The target is an NAD(P)-binding protein from Pleosporales.

Target sequence: MADETELRESLTARQLPEMTLSTEDNPLTAPKLPPDNFSAAQRAQYRFSVTGNVIITGGAGALALETATALLEHGASGLALWDLNPDASFPAIKALHQKFPTRKIITQALDVRSDSEISTALTDTLKVLGSVSHLICFAGVVDCTPAIDMTPESWRRTHDINLTGSFLCAQAFARQFEDGDFESDEELGGRVGEVGDQG

Starting minibinder sequence: GPSIIIVLADGEIPLPVPKGSRESAEQAFDVLETIEEAIDRLLEKKGFDNKELQRSARNYKESAKRLRRLFLGEDS

In silico complex, binder last:
Amino acid sequence: MADETELRESLTARQLPEMTLSTEDNPLTAPKLPPDNFSAAQRAQYRFSVTGNVIITGGAGALALETATALLEHGASGLALWDLNPDASFPAIKALHQKFPTRKIITQALDVRSDSEISTALTDTLKVLGSVSHLICFAGVVDCTPAIDMTPESWRRTHDINLTGSFLCAQAFARQFEDGDFESDEELGGRVGEVGDQG
Amino acid sequence: GPSIIIVLADGEIPLPVPKGSRESAEQAFDVLETIEEAIDRLLEKKGFDNKELQRSARNYKESAKRLRRLFLGEDS
């Protein structure tokens, strides 16, 4: 019982869609066949749409760039690609700009293990995009080293990037919203009973 | 409203919890489906053989399936 409540509260951080049978009567899940003359972007948005601006960490990686393409096809207004070394993927990032020339796509170099670099990147992102609605963390670089050959130091570094970096980005992302957009212990503790009602 | 999605190779982390609404949940699911499309596109590319991506994709899809079940109340 407590586990279900706690798990449902954890789910609000991900906010999964309602799952129902695919029928023509349910516009969220009903299968749809787009008109033949639709562009790839029109066909994607016909199925479902993502609104607002998205921050993607690991944003210069192959998965992140494929996701960026799909997000823009599904209606995202703009993107911030956060990566440790975005210059290594500059041709792919340039191609993304060329494919979506009217969308706001910015790229920021930062180490997600650094609070200060995250804070700076978020400030700069908000300055350009105005607001951000979604955070996607592709946790670190995919490590191609076979497990038998991986050093303990490399293993620890990879997990620090993946776990700590994602937590710090999520924390910073949540903090820039209004108090009412995320749950907090302080919000719950300082509530109704203290506000001018001593009776 | 806001959504936060973490695609991890391994492990889980605590996340800030957004206050939910039906509209916010629908956006989060659409983002999850978008990530699934991207994963499928990468896995289908000729010559792309990345066991880490394949494992992450499996873990991601299982986690999303479990969260969809819990959100819809199938376990209550």

Every structure and every verdict on binding here comes from a computed prediction of the interface, not from a measurement.

## Mutant 1: L32->Y

The L32->Y swap is predicted to be neutral for binding. Position 32 lies in the binder's first helix, where neither leucine nor the larger tyrosine keeps hold of any target residue. The binder settles differently, but the starting design remains the current lead.

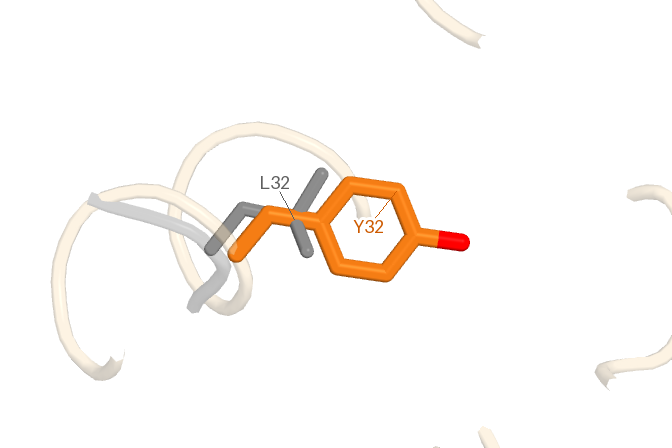
L32->Y with the old binder overlaid on the new pose, the old side chain in gray and the new in orange; target residues, blue in other close-ups, are too distant to appear. Throughout, dashed lines are the polar contacts of just the one model drawn; the discussion ignores those that don't recur across predictions.

## Mutant 2: I6->H

In this model, I6->H appears to leave the binder no better or worse at binding the target. I6, in the binder's first strand, rests against target C137 and S166. Histidine keeps both contacts and adds a hydrogen bond to S166 as the binder repositions. That bond may only repay the cost of taking a polar ring out of water. I6 stays.

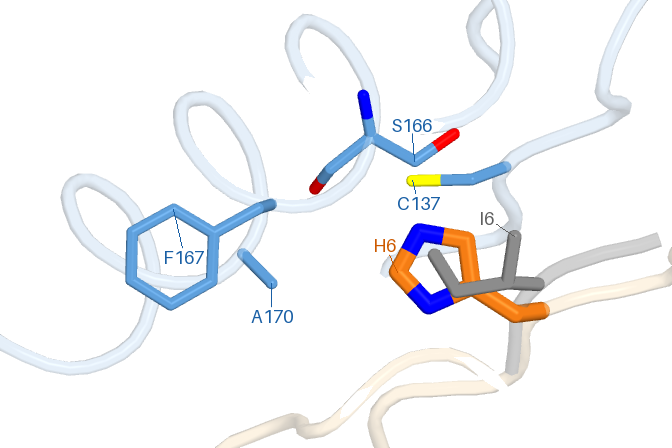
I6->H beside target C137, S166, F167 and A170.

## Mutant 3: V31->R

With V31->R on the binder, predicted affinity falls far below that of the current lead. V31, in the first helix, nestles against target V50, H134 and I136. The mutant cannot be placed reliably on the target, so its contacts are unknown. A long, charged arginine probably does not fit this largely nonpolar spot, and the swap is dropped.

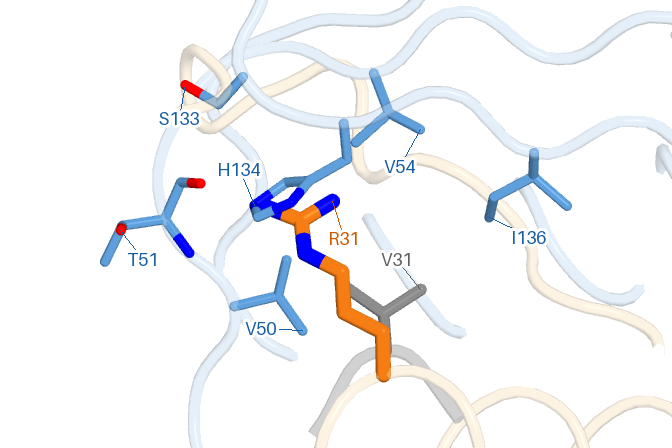
V31->R overlaid on the earlier pose, with target V50, H134 and I136 among the surrounding residues.

## Mutant 4: A38->Q

The A38->Q swap badly hurts predicted binding. A38 sits where the binder's first helix meets a target helix at E66 and T67. With glutamine, the model finds no trustworthy arrangement of the complex. The likely reason is that the helices approach closely enough for a methyl group but little more. A38 stays.

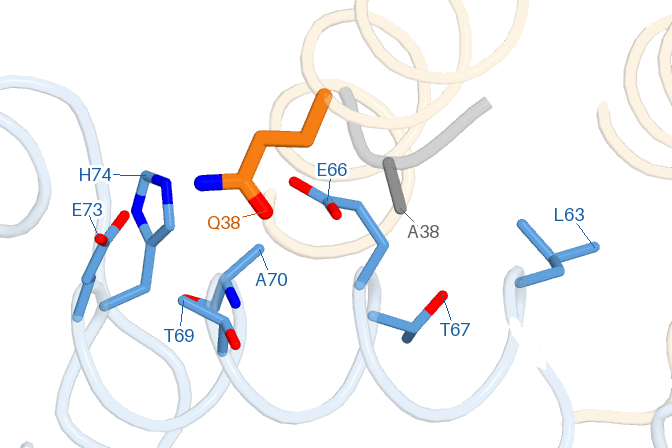
A38->Q overlaid on the earlier pose, near target L63, E66, T67 and A70.

## Mutant 5: L72->W

In this model, L72->W appears to bind about as well as the current lead. L72, in the binder's second helix, only grazes target M19. With tryptophan the binder moves and the position has no lasting contact, so the added bulk seems to go unused. The swap is not kept.

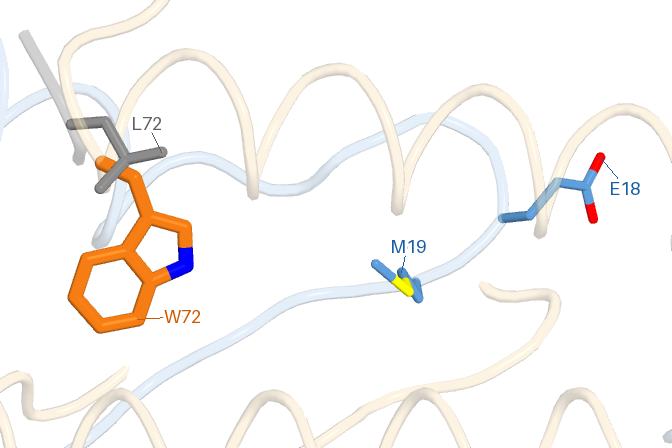
L72->W with target E18 and M19.

## Mutant 6: A38->N

For the A38->N mutant, predicted affinity is far lower than for the current lead. Alanine's fit against target E66 and T67 again gives way to a complex that cannot be modelled with confidence. Asparagine is shorter than glutamine yet also fares badly, which suggests very little room. Both are polar amides, however, so size and polarity cannot be separated. Alanine is retained.

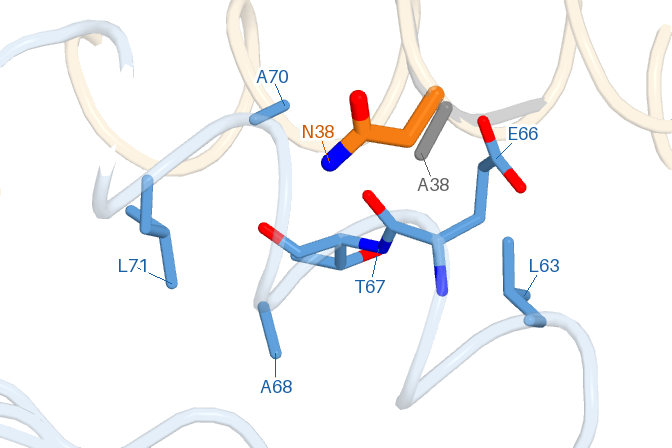
A38->N overlaid on the earlier pose, near target L63, E66, T67, A70 and L71.

## Mutant 7: I5->V

The I5->V swap makes no real difference to predicted binding. This first-strand residue forms backbone hydrogen bonds with target L135 and C137. Valine, also branched and well suited to strands, preserves them, which probably explains the tolerance. The binder adjusts and its Q27 loses touch with target V50, at no evident cost. The current lead is unchanged.

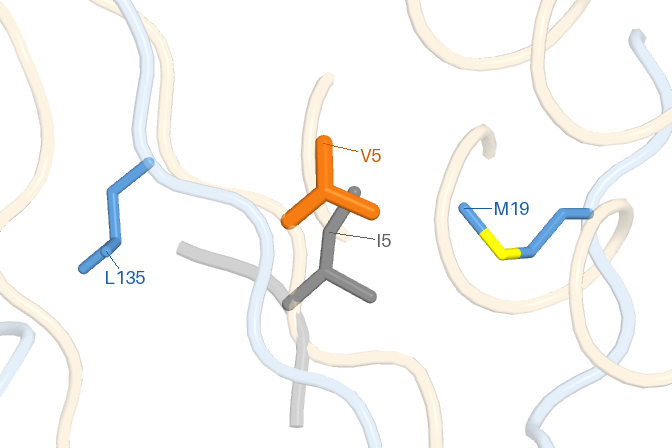
I5->V with target M19 and L135.

## Mutant 8: P16->I

In this model, P16->I appears to make the binder far better at binding the target. P16, in the binder's second strand, lies against target A170, A174 and F182, whereas isoleucine has no consistent partner. As the binder resettles, its T34 gains contact with target H74 and its I13 leaves target L163. Binder Q27 loses both its contact with target V50 and its hydrogen bond to target H134.

These contacts do not explain the gain. One possibility lies in the backbone: proline lacks an amide hydrogen and tends to distort strands, while isoleucine favors them and may steady the segment where binder V17 pairs with target E183. This mutant becomes the current lead.

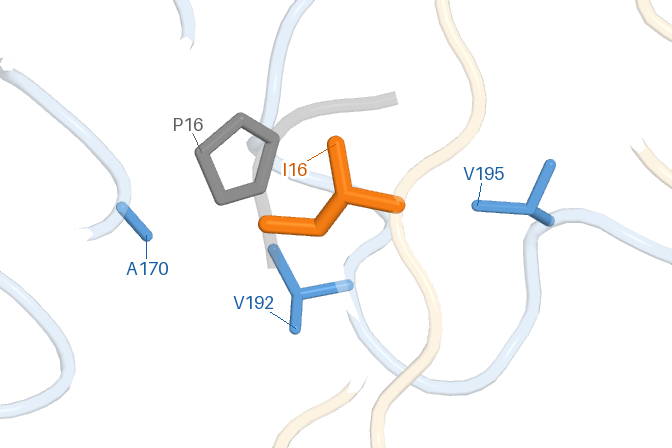
P16->I with the old binder overlaid on the new pose, showing target A170, V192 and V195.

## Mutant 9: L70->F

With L70->F on the binder, predicted affinity roughly matches that of the current lead, which now carries I16. L70, in the second helix, has no stable target contact in that design. Phenylalanine reaches target E9 in an altered pose, while binder T34 loses target H74. The exchange brings no net benefit and is not carried forward.

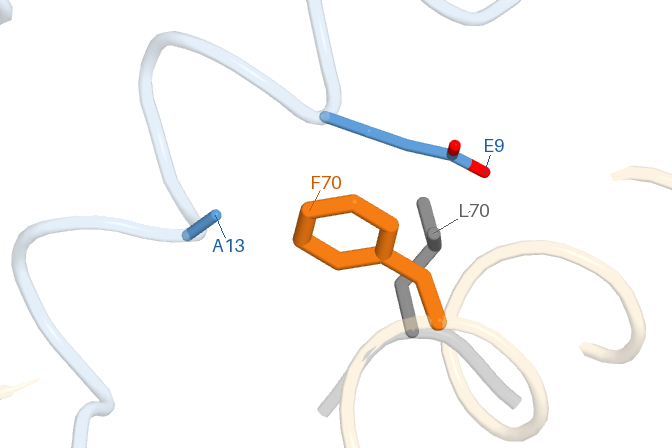
L70->F with the old binder overlaid on the new pose, showing target E9 and A13.

## Mutant 10: E52->K

The E52->K swap is neutral for modelled binding. E52, in the binder's second helix, just brushes target W155, and lysine finds no regular partner. Reversing the charge probably matters little because the position is so weakly engaged. E52 stays.

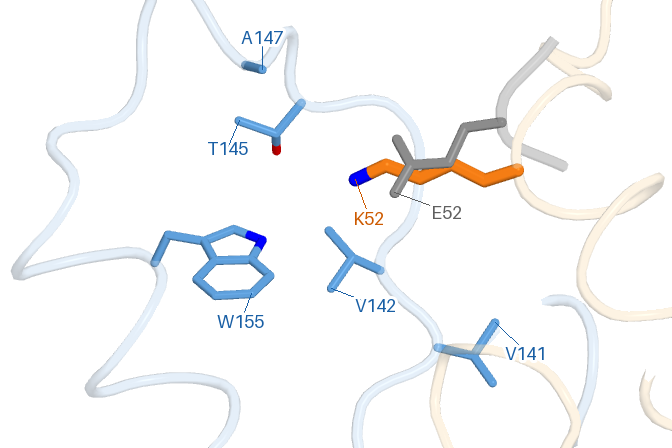
E52->K near target V141, V142 and W155.

## Mutant 11: L67->T

In this model, L67->T appears to leave binding where it was. Neither leucine nor threonine at this second-helix position holds a persistent contact with the target. The binder moves and its T34 parts from target H74, again with no clear penalty. The current lead keeps L67.

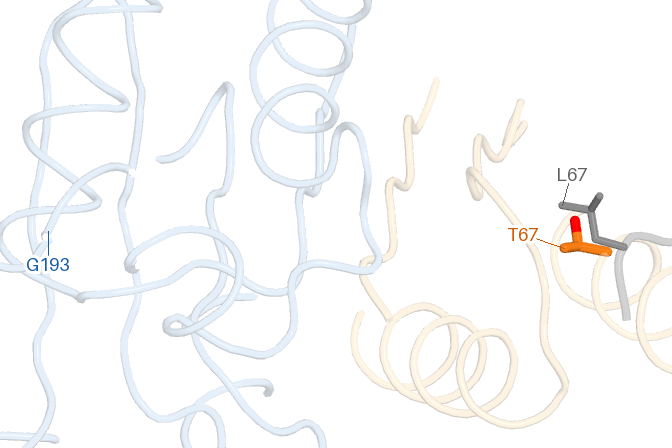
L67->T with target G193.

## Mutant 12: S3->I

For the S3->I mutant, computed affinity is about level with the current lead. S3, in the binder's first strand, pairs through its backbone with target S133 and L135 and also hydrogen-bonds to target H134. Isoleucine keeps the pairing in an adjusted pose and leans on H134 instead. As at position 5, the backbone seems to matter more than the side chain. S3 is retained.

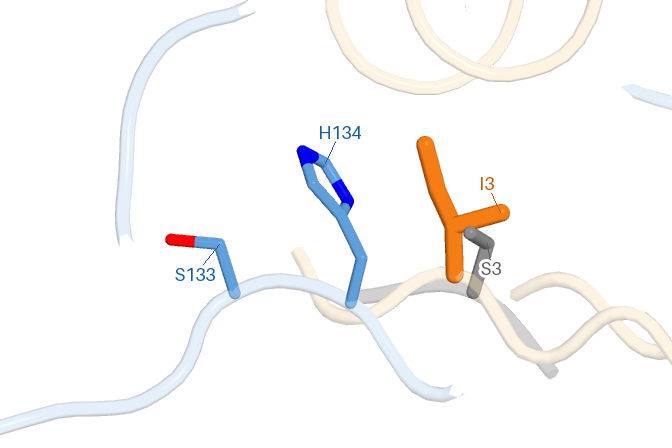
S3->I beside target S133 and H134.

## Mutant 13: T34->I

The T34->I swap is predicted to help binding. T34, in the binder's first helix, touches target A70, L71 and H74, and isoleucine extends that reach to target F48 and V50. The binder also repositions, bringing its I16 against target F182. Binder E37 stops resting on target H74 and comes close to the like charge of target E73.

Isoleucine is a reasonable chemical match for this mostly hydrophobic patch, though the gain could also come from the changed pose. The mutant becomes the current lead, carrying both I16 and I34.

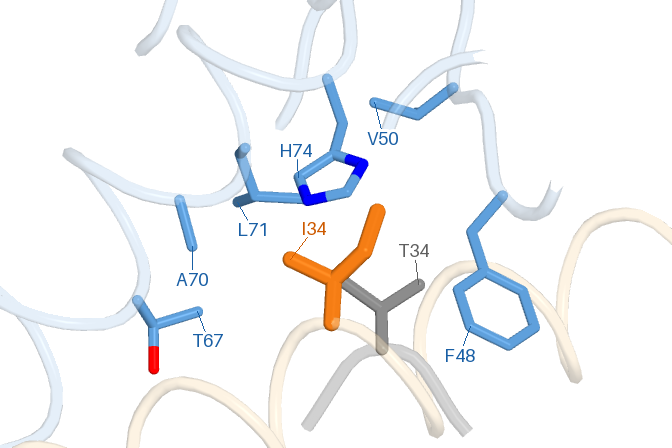
T34->I among target F48, V50, A70, L71 and H74.

## Mutant 14: I34->S

In this model, I34->S appears to leave the binder no better or worse than the current lead. Serine keeps target A70 and L71 but gives up F48, V50 and H74, while a change of pose returns binder E37 to rest against target H74. That recovery may offset the loss. Still, a small polar residue does about as well as isoleucine, so hydrophobic contact alone does not explain the advantage over threonine. I34 stays.

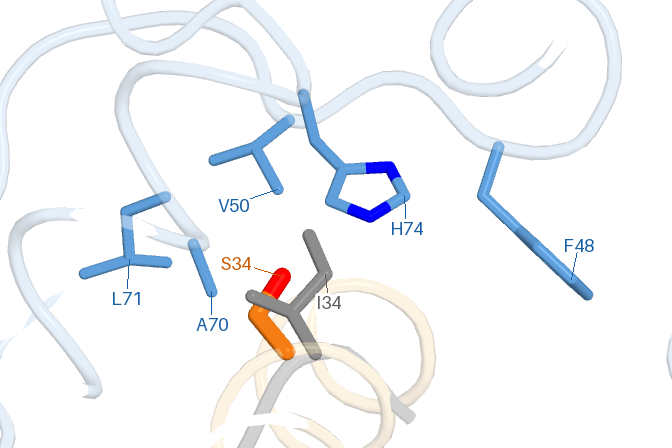
I34->S among target F48, V50, A70, L71 and H74.

## Mutant 15: L70->S

With L70->S on the binder, predicted affinity stays close to that of the current lead. In this lead, L70 of the second helix lies against target L188. Serine loses that contact as the binder resettles. With both phenylalanine and serine tolerated, the position seems to contribute little. The swap is not kept.

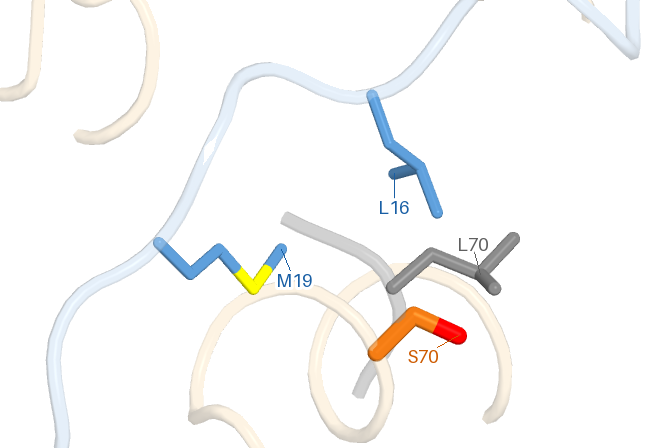
L70->S with the old binder overlaid on the new pose, showing target L16 and M19.

## Mutant 16: Q27->M

The Q27->M swap hurts predicted binding. In the current lead, Q27 of the first helix makes only glancing contact with target T51 and H134. Methionine settles against target V50 and H134, but the binder moves, and its P2, A9 and I35 lose target F182, G140 and F138, respectively. The closer local fit may come at the expense of contacts elsewhere. Q27 stays.

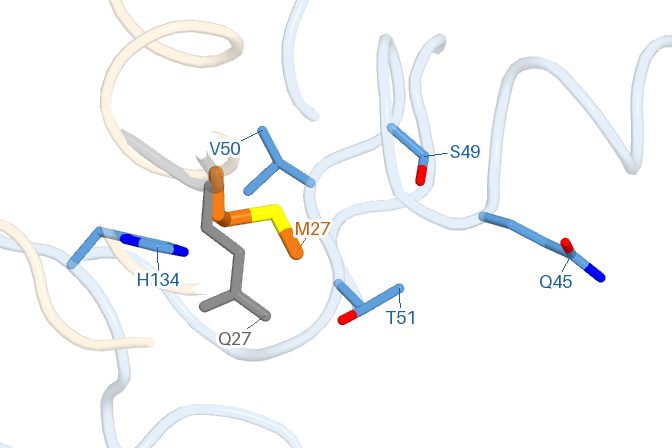
Q27->M with the old binder overlaid on the new pose, showing target S49, V50, T51 and H134.

## The final design

The best design overall is P16->I + T34->I, which is predicted to bind far better than the start and has a confidently modelled interface.

Final sequence: GPSIIIVLADGEIPLIVPKGSRESAEQAFDVLEIIEEAIDRLLEKKGFDNKELQRSARNYKESAKRLRRLFLGEDS

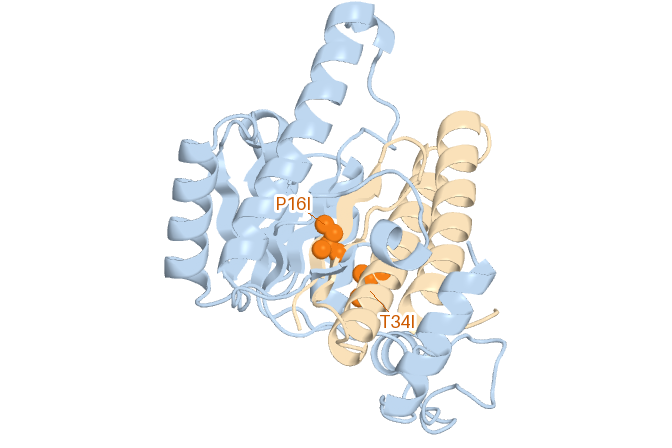
The whole final complex, with the target in pale blue, the binder in pale orange and the side chains of P16->I + T34->I as orange spheres.

## What this target wants from a binder

The predictions favor a binder that pairs with the target's strands and lays a helix alongside. Binder S3, I5 and V7 form backbone hydrogen bonds along target S133 to A139, while binder P2 and I4 supply nonpolar contact around target F173. Positions 3, 5 and 6 each tolerate the swap tried there. In the second strand, binder L15 and V17 pair with target D185 and E183. Between them, position 16 does far better with isoleucine than with proline, possibly because it suits a strand.

On the first helix, the predictions favor a compact hydrophobic residue at 31 and alanine at 38, with binder I35, I39 and L42 covering target I136, F138, L63 and A62. Position 34 does better with isoleucine than threonine, although serine is comparable to isoleucine. Binder R41 and K45 form salt bridges with target E73 and E66, but no swap tests their value.

The swaps to avoid are arginine at 31 and glutamine or asparagine at 38, which carry large predicted penalties, and methionine at 27, which carries a smaller one. Those tried at 32 and at second-helix positions 52, 67, 70 and 72 leave predicted binding about the same, so these sites appear to offer room for variation.